Designing a nanobody against the toxin HicA

The site on HicA, a toxin from Bacillota, poses a problem of mixed chemistry. Arginines, serines and glutamines lie among valines and tyrosines, across strands, loops and helices. A binder has to cover the nonpolar surface while offering partners to the polar groups that it takes away from water.

The target sequence is: MGTCSYRDFITVCTRLGLQQRQSGSRFVWEGVDPKGLYRQVSIHVHAQGRDIPSGTFNKMVKQLGFASEHEFYEFLRKHR

The starting nanobody is: QVQLQESGGGLVQAGGSLRLSCAASGSISSFDAMGWYRQAPGKQRELVAHSDNDDSTNYADSVKGRFTISRDNAKNTVYLQMNSLKPEDTAVYYCNAERKIGDDLFNFYWGQGTQVTVSS

Computed backbone of the complex, before any changes:
Amino acid sequence: MGTCSYRDFITVCTRLGLQQRQSGSRFVWEGVDPKGLYRQVSIHVHAQGRDIPSGTFNKMVKQLGFASEHEFYEFLRKHR
Amino acid sequence: QVQLQESGGGLVQAGGSLRLSCAASGSISSFDAMGWYRQAPGKQRELVAHSDNDDSTNYADSVKGRFTISRDNAKNTVYLQMNSLKPEDTAVYYCNAERKIGDDLFNFYWGQGTQVTVSS
Repeated sequence: MGTCSYRDFITVCTRLGLQQRQSGSRFVWEGVDPKGLYRQVSIHVHAQGRDIPSGTFNKMVKQLGFASEHEFYEFLRKHR
Repeated sequence: QVQLQESGGGLVQAGGSLRLSCAASGSISSFDAMGWYRQAPGKQRELVAHSDNDDSTNYADSVKGRFTISRDNAKNTVYLQMNSLKPEDTAVYYCNAERKIGDDLFNFYWGQGTQVTVSS
């Protein structure tokens, strides 16, 4: 089980059809996911390349609508 | 528990104005940002206007020059002044708020929505 970088997390946001807007020092990735539900998650503008802390990652995964980190990793694997 | 409640919606003739309000309640002292989204029948929810703590604002292109967002941080309240309303502005308008809860983590909160109907 590898770690998830913010770059890889943004890839999933893109594949879900979310778009970014800037809010100060952060991007908010938001929009309607494939299930028709509105999602929002915040990522610091300088976070690229860093790994997401495990407690933070778990909560961010749920904000994107995944039931678990496993479901998130399966989605990332399938959609690169 | 944070709760957001919108008010000020209703029926208005094209060219008219409405002012929406959204007040926050519960055990929270402040938000890092507040904003307005809307969802018209058969369409996806979209950002209308957004305001962060430093008075930075963003507007959807379709409302620029007609809508103005403002905040009263002491009351945890956000407003949307909507002028020169068009039938295309007809939608349910949702209040949204953002609060930092960790180093790289924010919570997001939604109101239940208020209907705005603009008749021609």

All structures and binding outcomes here are computed, not measured. Residues are numbered sequentially along each chain, without an antibody numbering scheme. Every swap is in the binder, and each design is built from the running best and compared with it.

Design 1. The swaps are S to G at position 30 and D to E at position 32, both in CDR1, where neither old residue has a steady target contact. Predicted affinity increases, and this becomes the running best. G30 stays out of contact, but E32 lies against target R26 and forms a salt bridge with it. The extra methylene probably brings the carboxylate within reach, although the two swaps are not tested separately.

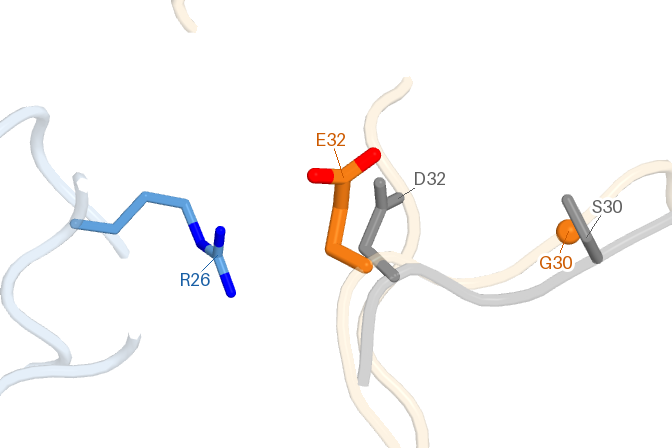
D to E at position 32 and S to G at position 30 are shown with target R26, with old side chains gray, new ones orange and the target blue. Throughout, dashed lines are the polar contacts of just the one model drawn; the discussion ignores those that don't recur across predictions.

Design 2. D to N at position 52 in CDR2 accompanies F to L at position 106 in CDR3. D52 hydrogen-bonds to target S23 and the G24 backbone and pairs with R26; F106 rests against target R26, S42 and H44. The pair is predicted to weaken binding. N52 only grazes the target, and L106 no longer reaches target H44. Either the lost charge pair or the reduced packing could be responsible.

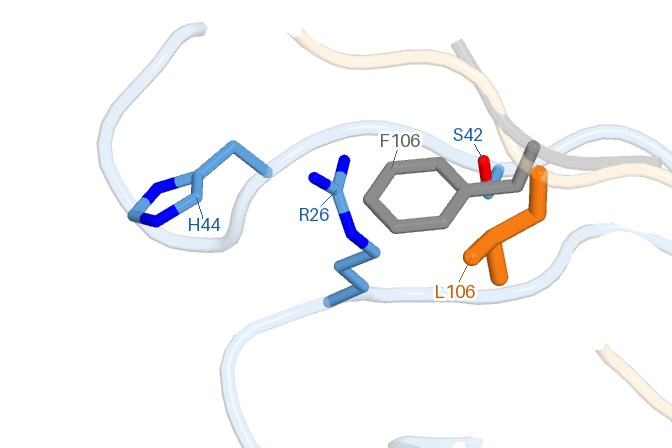
F to L at position 106 is shown with target R26, S42 and H44.

Design 3. D to N at position 52 returns, now with D to N at position 103 in CDR3, where D103 has a backbone hydrogen bond with target H44. Predicted affinity is about the same, so the running best stands. N52 keeps a hydrogen bond to target S23, while N103 merely brushes target T56. The charge at 52 seems dispensable here, which casts suspicion on the leucine in design 2.

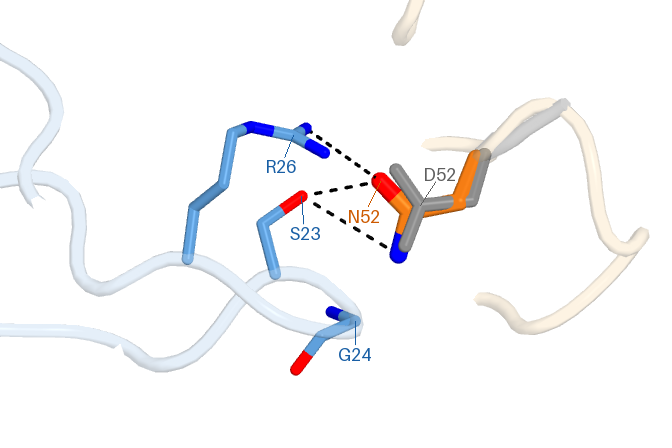
D to N at position 52 is shown with target S23, G24 and R26.

Design 4. CDR3 takes three swaps: K to R at position 100, G to T at position 102 and F to V at position 106. Of the old residues, only F106 steadily touches the target. The set is predicted to be advantageous and is carried forward. V106 retains packing with target R26 and S42 and a backbone hydrogen bond with Q63. R100 sits near the like charge of target R26, and T102 skims target T56. Binder D103 and D104 gain contacts with target R26 and P53, respectively, so the loop may settle better as a whole.

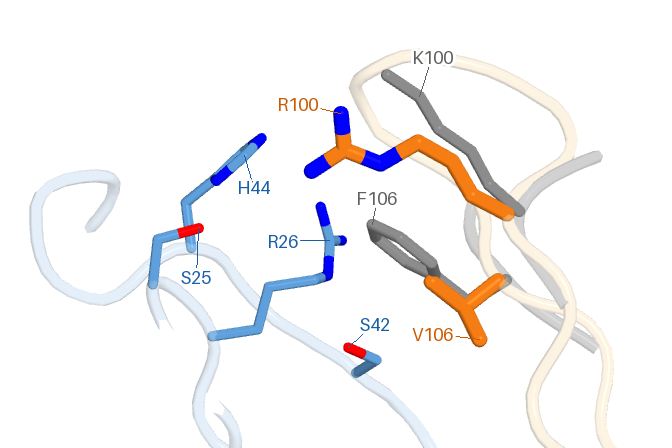
F to V at position 106 and K to R at position 100 appear with target S25, R26, S42 and H44.

Design 5. The swaps are D to S at position 52, R to I at position 100 and D to S at position 103. By now D52 only grazes the target, R100 lies near target R26, and D103 has backbone hydrogen bonds with target R26 and H44. The combination is predicted to be tolerated, without gain, and is not kept. S52 has no steady contact, I100 brushes target R26, and S103 keeps only the R26 bond. Relief of charge repulsion may offset the small losses.

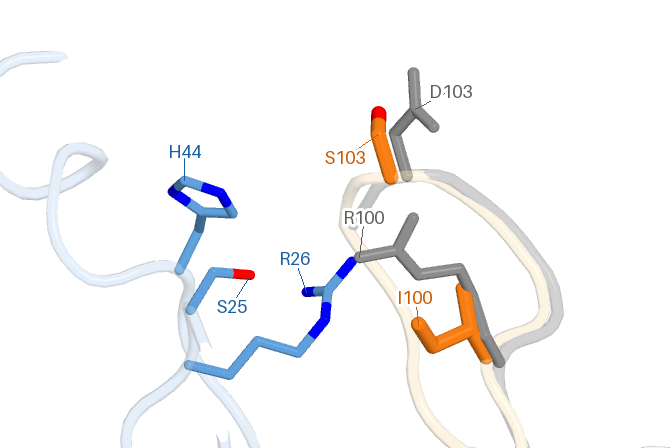
D to S at position 103 and R to I at position 100 appear with target S25, R26 and H44.

Design 6. R to N at position 100 joins V to L at position 106, changing two neighbors of target R26. Predicted affinity is lower. N100 hydrogen-bonds to target R26 and L106 keeps the valine's contacts, but binder F108 loses its packing against target S42. Leucine may fit this stretch of loop less well, though the contacts give no clear explanation.

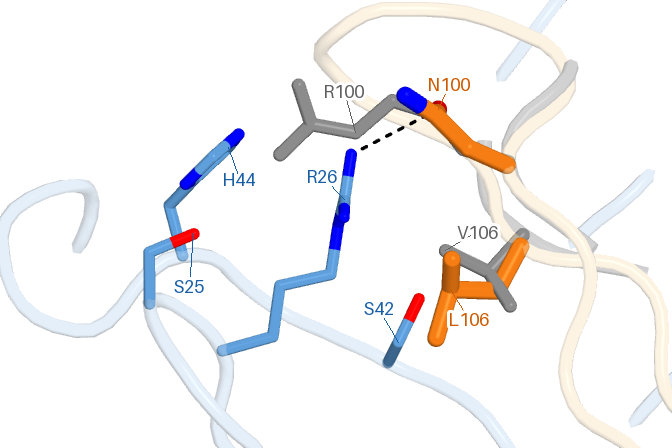
V to L at position 106 and R to N at position 100 appear with target S25, R26, S42 and H44.

Design 7. In CDR3, E to A at position 98 comes with N to D at position 107. E98 forms a salt bridge with target R21, and N107 lightly touches target Q63. Predicted affinity hardly moves, and neither swap is retained. A98 has no steady contact, and D107 remains peripheral. The salt bridge may be worth little, or new contacts between binder D52 and target S23 may compensate.

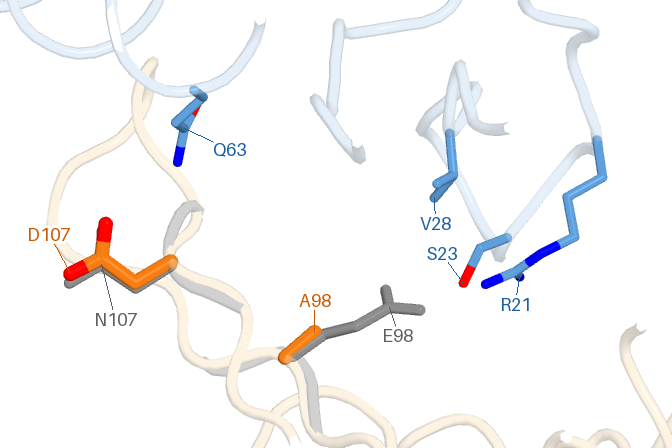
E to A at position 98 and N to D at position 107 appear with target R21, S23, V28 and Q63.

Design 8. The CDR3 swaps are N to Y at position 96, D to Q at position 104 and F to Y at position 108. N96 hydrogen-bonds to target Q40; D104 bonds to target Y6, pairs with R50 and touches P53; F108 covers target V28, Q40, V41 and S42. Predicted affinity decreases sharply. Y96 bonds to target R21 instead, Q104 keeps only target P53, and Y108 touches target Q40 and bonds to S42. Lost polar pairing and lost cover of the valines probably both contribute.

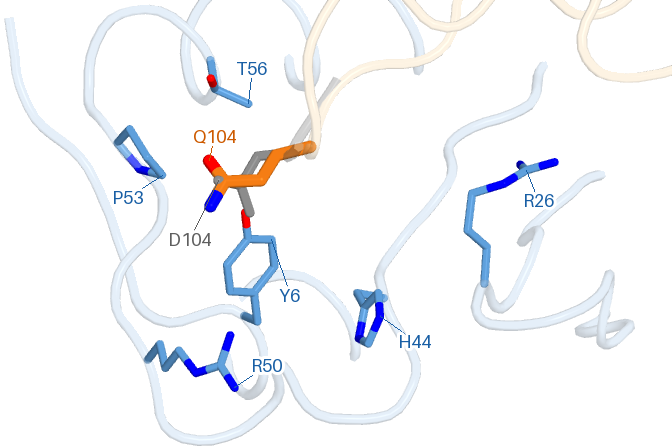
D to Q at position 104 is shown with target Y6, R50, P53 and nearby residues.

Design 9. L to K at position 105 is paired with F to I at position 108. L105 leans on T56 and K59 of a target helix, while F108 lies across the strands. The pair is predicted to be severely damaging. The complex cannot be modelled reliably, so the new contacts are unknown. A lysine facing target K59 and the loss of a flat ring are both plausible causes.

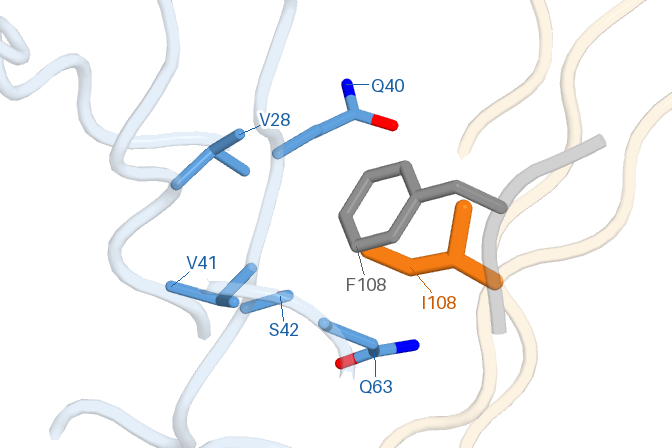
F to I at position 108 is shown with target V28, Q40, V41, S42 and Q63.

Design 10. This design combines E to W at position 32, N to Q at position 96 and D to L at position 104. E32 now only grazes target R26, N96 bonds to target Q40, and D104 engages target Y6, R50 and P53. Predicted affinity is much lower. W32 makes scant contact and Q96 preserves its bond, but L104 keeps only target P53. Stripping polar partners from target Y6 and R50 may explain part of the drop.

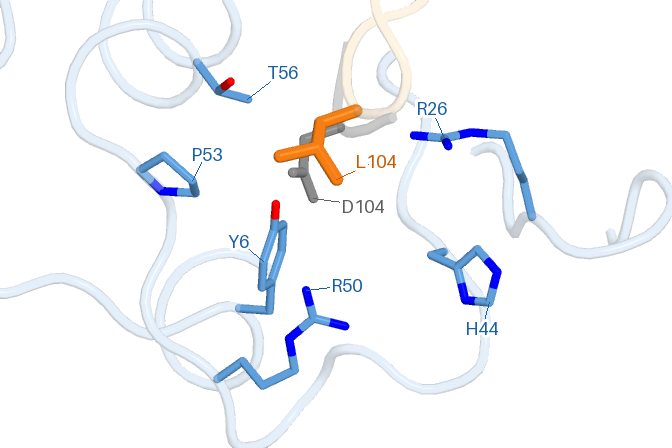
D to L at position 104 is shown with target Y6, R50, P53 and nearby residues.

Design 11. CDR1 receives F to I at position 31 and E to R at position 32. F31 has no steady contact, and E32 has only its light touch on target R26. The swaps are predicted to strengthen binding and enter the running best. I31 stays out of contact, whereas R32 hydrogen-bonds to both the side chain and backbone of target S23 and lies against R26. Those contacts apparently outweigh the repulsion between two arginines, though position 31 could contribute indirectly.

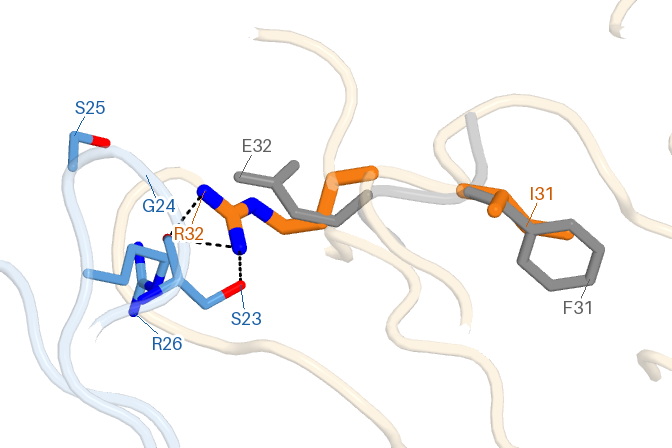
E to R at position 32 and F to I at position 31 appear with target S23, G24, S25 and R26.

Design 12. The swaps are D to H at position 52, N to H at position 96 and F to L at position 108. D52 bonds to the target G24 backbone, N96 bonds to target Q40, and F108 covers its strand patch. Predicted affinity decreases greatly. H52 touches target G24 without that bond, H96 still bonds to target Q40, and L108 loses target V28 and S42. Leucine probably cannot span the surface that the ring covers.

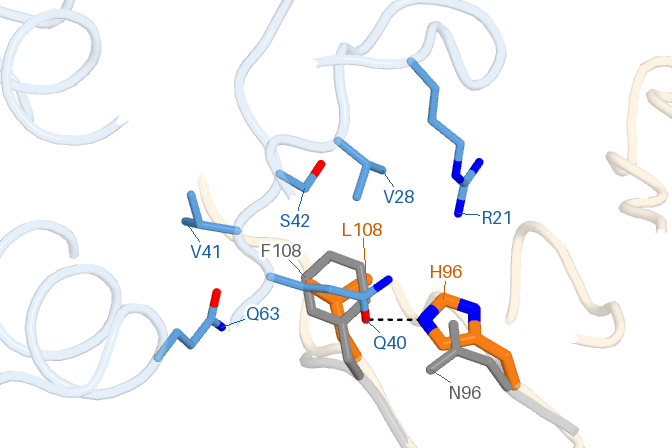
F to L at position 108 and N to H at position 96 appear with target R21, V28, Q40, V41, S42 and Q63.

Design 13. D to N at position 103 accompanies L to S at position 105. D103 has backbone bonds with target R26 and H44, and L105 rests on target T56 and K59. Binding is predicted to weaken. N103 loses the bond to target H44, and S105 trades its packing for a hydrogen bond to target K59. Since N103 is tolerated in design 3, losing the leucine is the likelier cause.

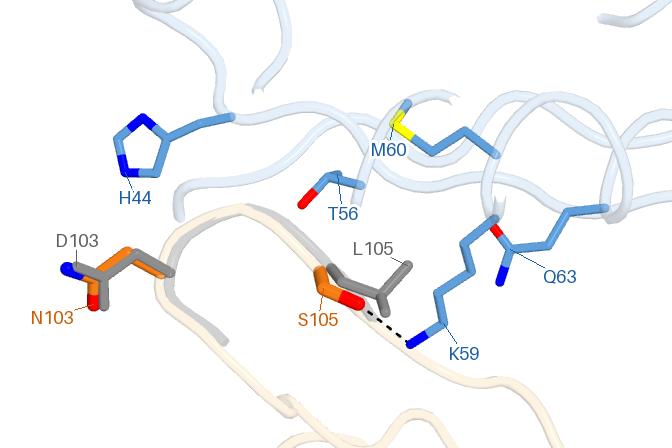
L to S at position 105 and D to N at position 103 appear with target H44, T56, K59, M60 and Q63.

Design 14. The swaps are R to K at position 32, L to N at position 105 and V to L at position 106. R32 engages target S23 and R26, L105 the target helix, and V106 target R26 and S42. Together the swaps are predicted to be very damaging. K32 keeps its bonds to target S23 but leaves R26, N105 loses target T56, and L106 matches the valine's contacts. Binder D104 also loses target Y6 and P53, suggesting a disturbance that spreads along CDR3.

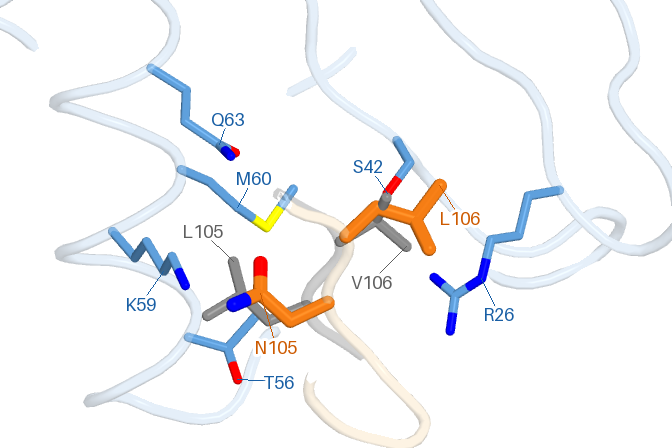
L to N at position 105 and V to L at position 106 appear with target R26, S42, T56, K59, M60 and Q63.

Design 15. D to T at position 54 in CDR2 joins D to S at position 104. D54 has no steady contact, while D104 engages target Y6, R26, R50 and P53. Predicted affinity is essentially unchanged, and the running best stays. T54 remains out of contact; S104 gives up target Y6 and R50 but hydrogen-bonds to T56. A small polar residue can apparently do without the salt bridge if it finds another partner.

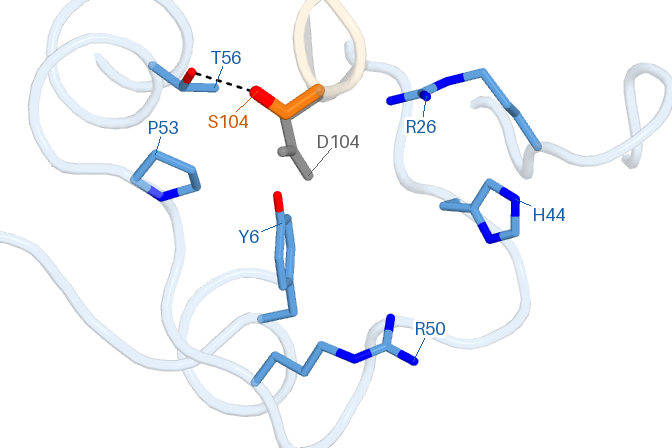
D to S at position 104 is shown with target Y6, R50, T56 and nearby residues.

Design 16. H to G at position 50 in CDR2 comes with D to I at position 104. H50 both touches and hydrogen-bonds to target R21 and S23, and D104 has the partners just described. Predicted affinity is far lower. G50 has no steady contact, and I104 lies against target P53 and T56 with no polar side chain to offer. Polar contacts vanish in two places, and either loss could dominate.

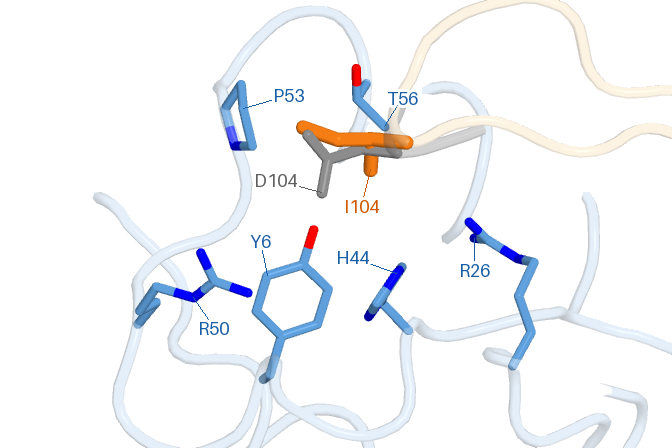
D to I at position 104 is shown with target Y6, R50, P53, T56 and nearby residues.

Design 17. R to Y at position 32 is combined with V to W at position 106. Both old residues touch target R26, and R32 also bonds to target S23. The pair is predicted to be damaging. Y32 only brushes target S23 and G24, binder H50 loses target S23, and W106 gains no partners for its bulk. A loosened network around target S23 is a plausible cause.

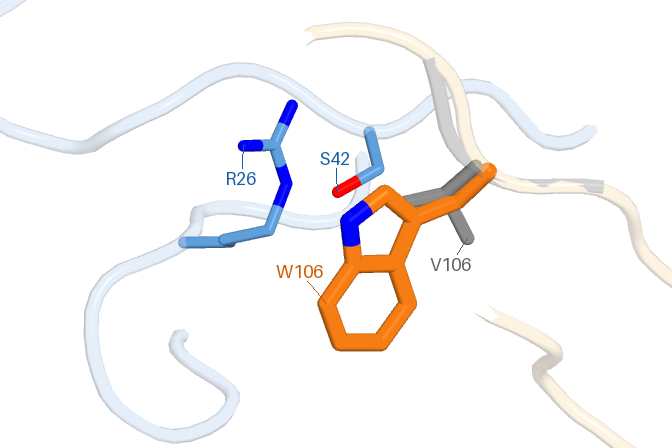
V to W at position 106 is shown with target R26 and S42.

Design 18. The swaps are R to K at position 32 and F to Y at position 108. R32 holds target S23 and R26, while F108 spans target V28, Q40, V41 and S42. Predicted affinity decreases. K32 has no steady contact this time, and Y108 loses target S42. Lysine may be a less dependable partner than the flat guanidinium, and the added hydroxyl may shift the ring.

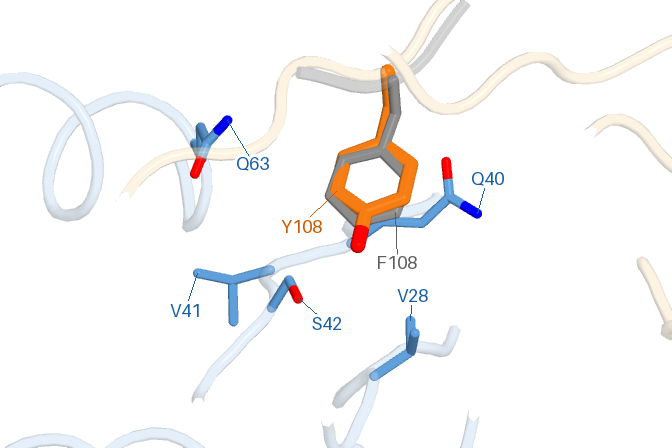
F to Y at position 108 is shown with target V28, Q40, V41, S42 and Q63.

The best design overall is design 11, which carries G30, I31, R32, R100, T102 and V106. Its predicted affinity is far higher than that of the start, and its interface is modelled with confidence.

Its sequence is: QVQLQESGGGLVQAGGSLRLSCAASGSISGIRAMGWYRQAPGKQRELVAHSDNDDSTNYADSVKGRFTISRDNAKNTVYLQMNSLKPEDTAVYYCNAERRITDDLVNFYWGQGTQVTVSS

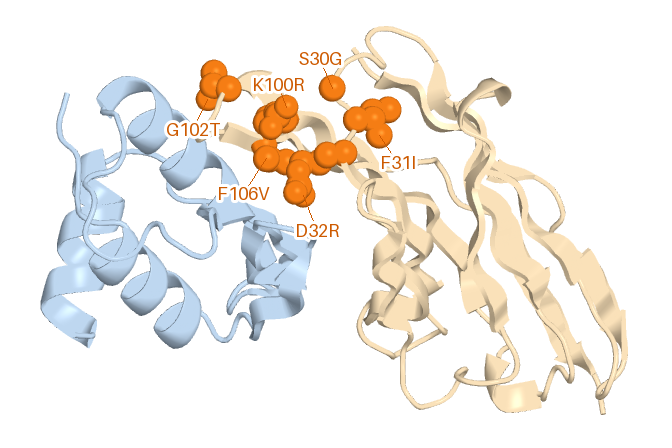
The whole final complex is shown with the target pale blue, the binder pale orange and the side chains that differ from the start as orange spheres.

The predictions favor a binder whose CDR3 supplies well-fitted nonpolar side chains: phenylalanine at 108 across the target strands, leucine at 105 against the helix, and a compact valine at 106. Position 104 suits a small polar residue, aspartate or serine. Around target R21, S23 and R26, they favor side chains that both pack and hydrogen-bond, namely arginine at 32 and histidine at 50. Binder N96 bonds to target Q40, and the framework residues Y37, Q44, R45 and W110, never varied, extend the interface along the strands.

Although the site is rich in arginine, the predictions do not simply reward negative charge: designs lacking the acid at 52, 98, 103 or 104 can be tolerated. They disfavor designs with polar residues at 105, replacements for F108, larger residues at 104 or 106, or glycine at 50. Because every design changes several positions together, each of these preferences remains an inference.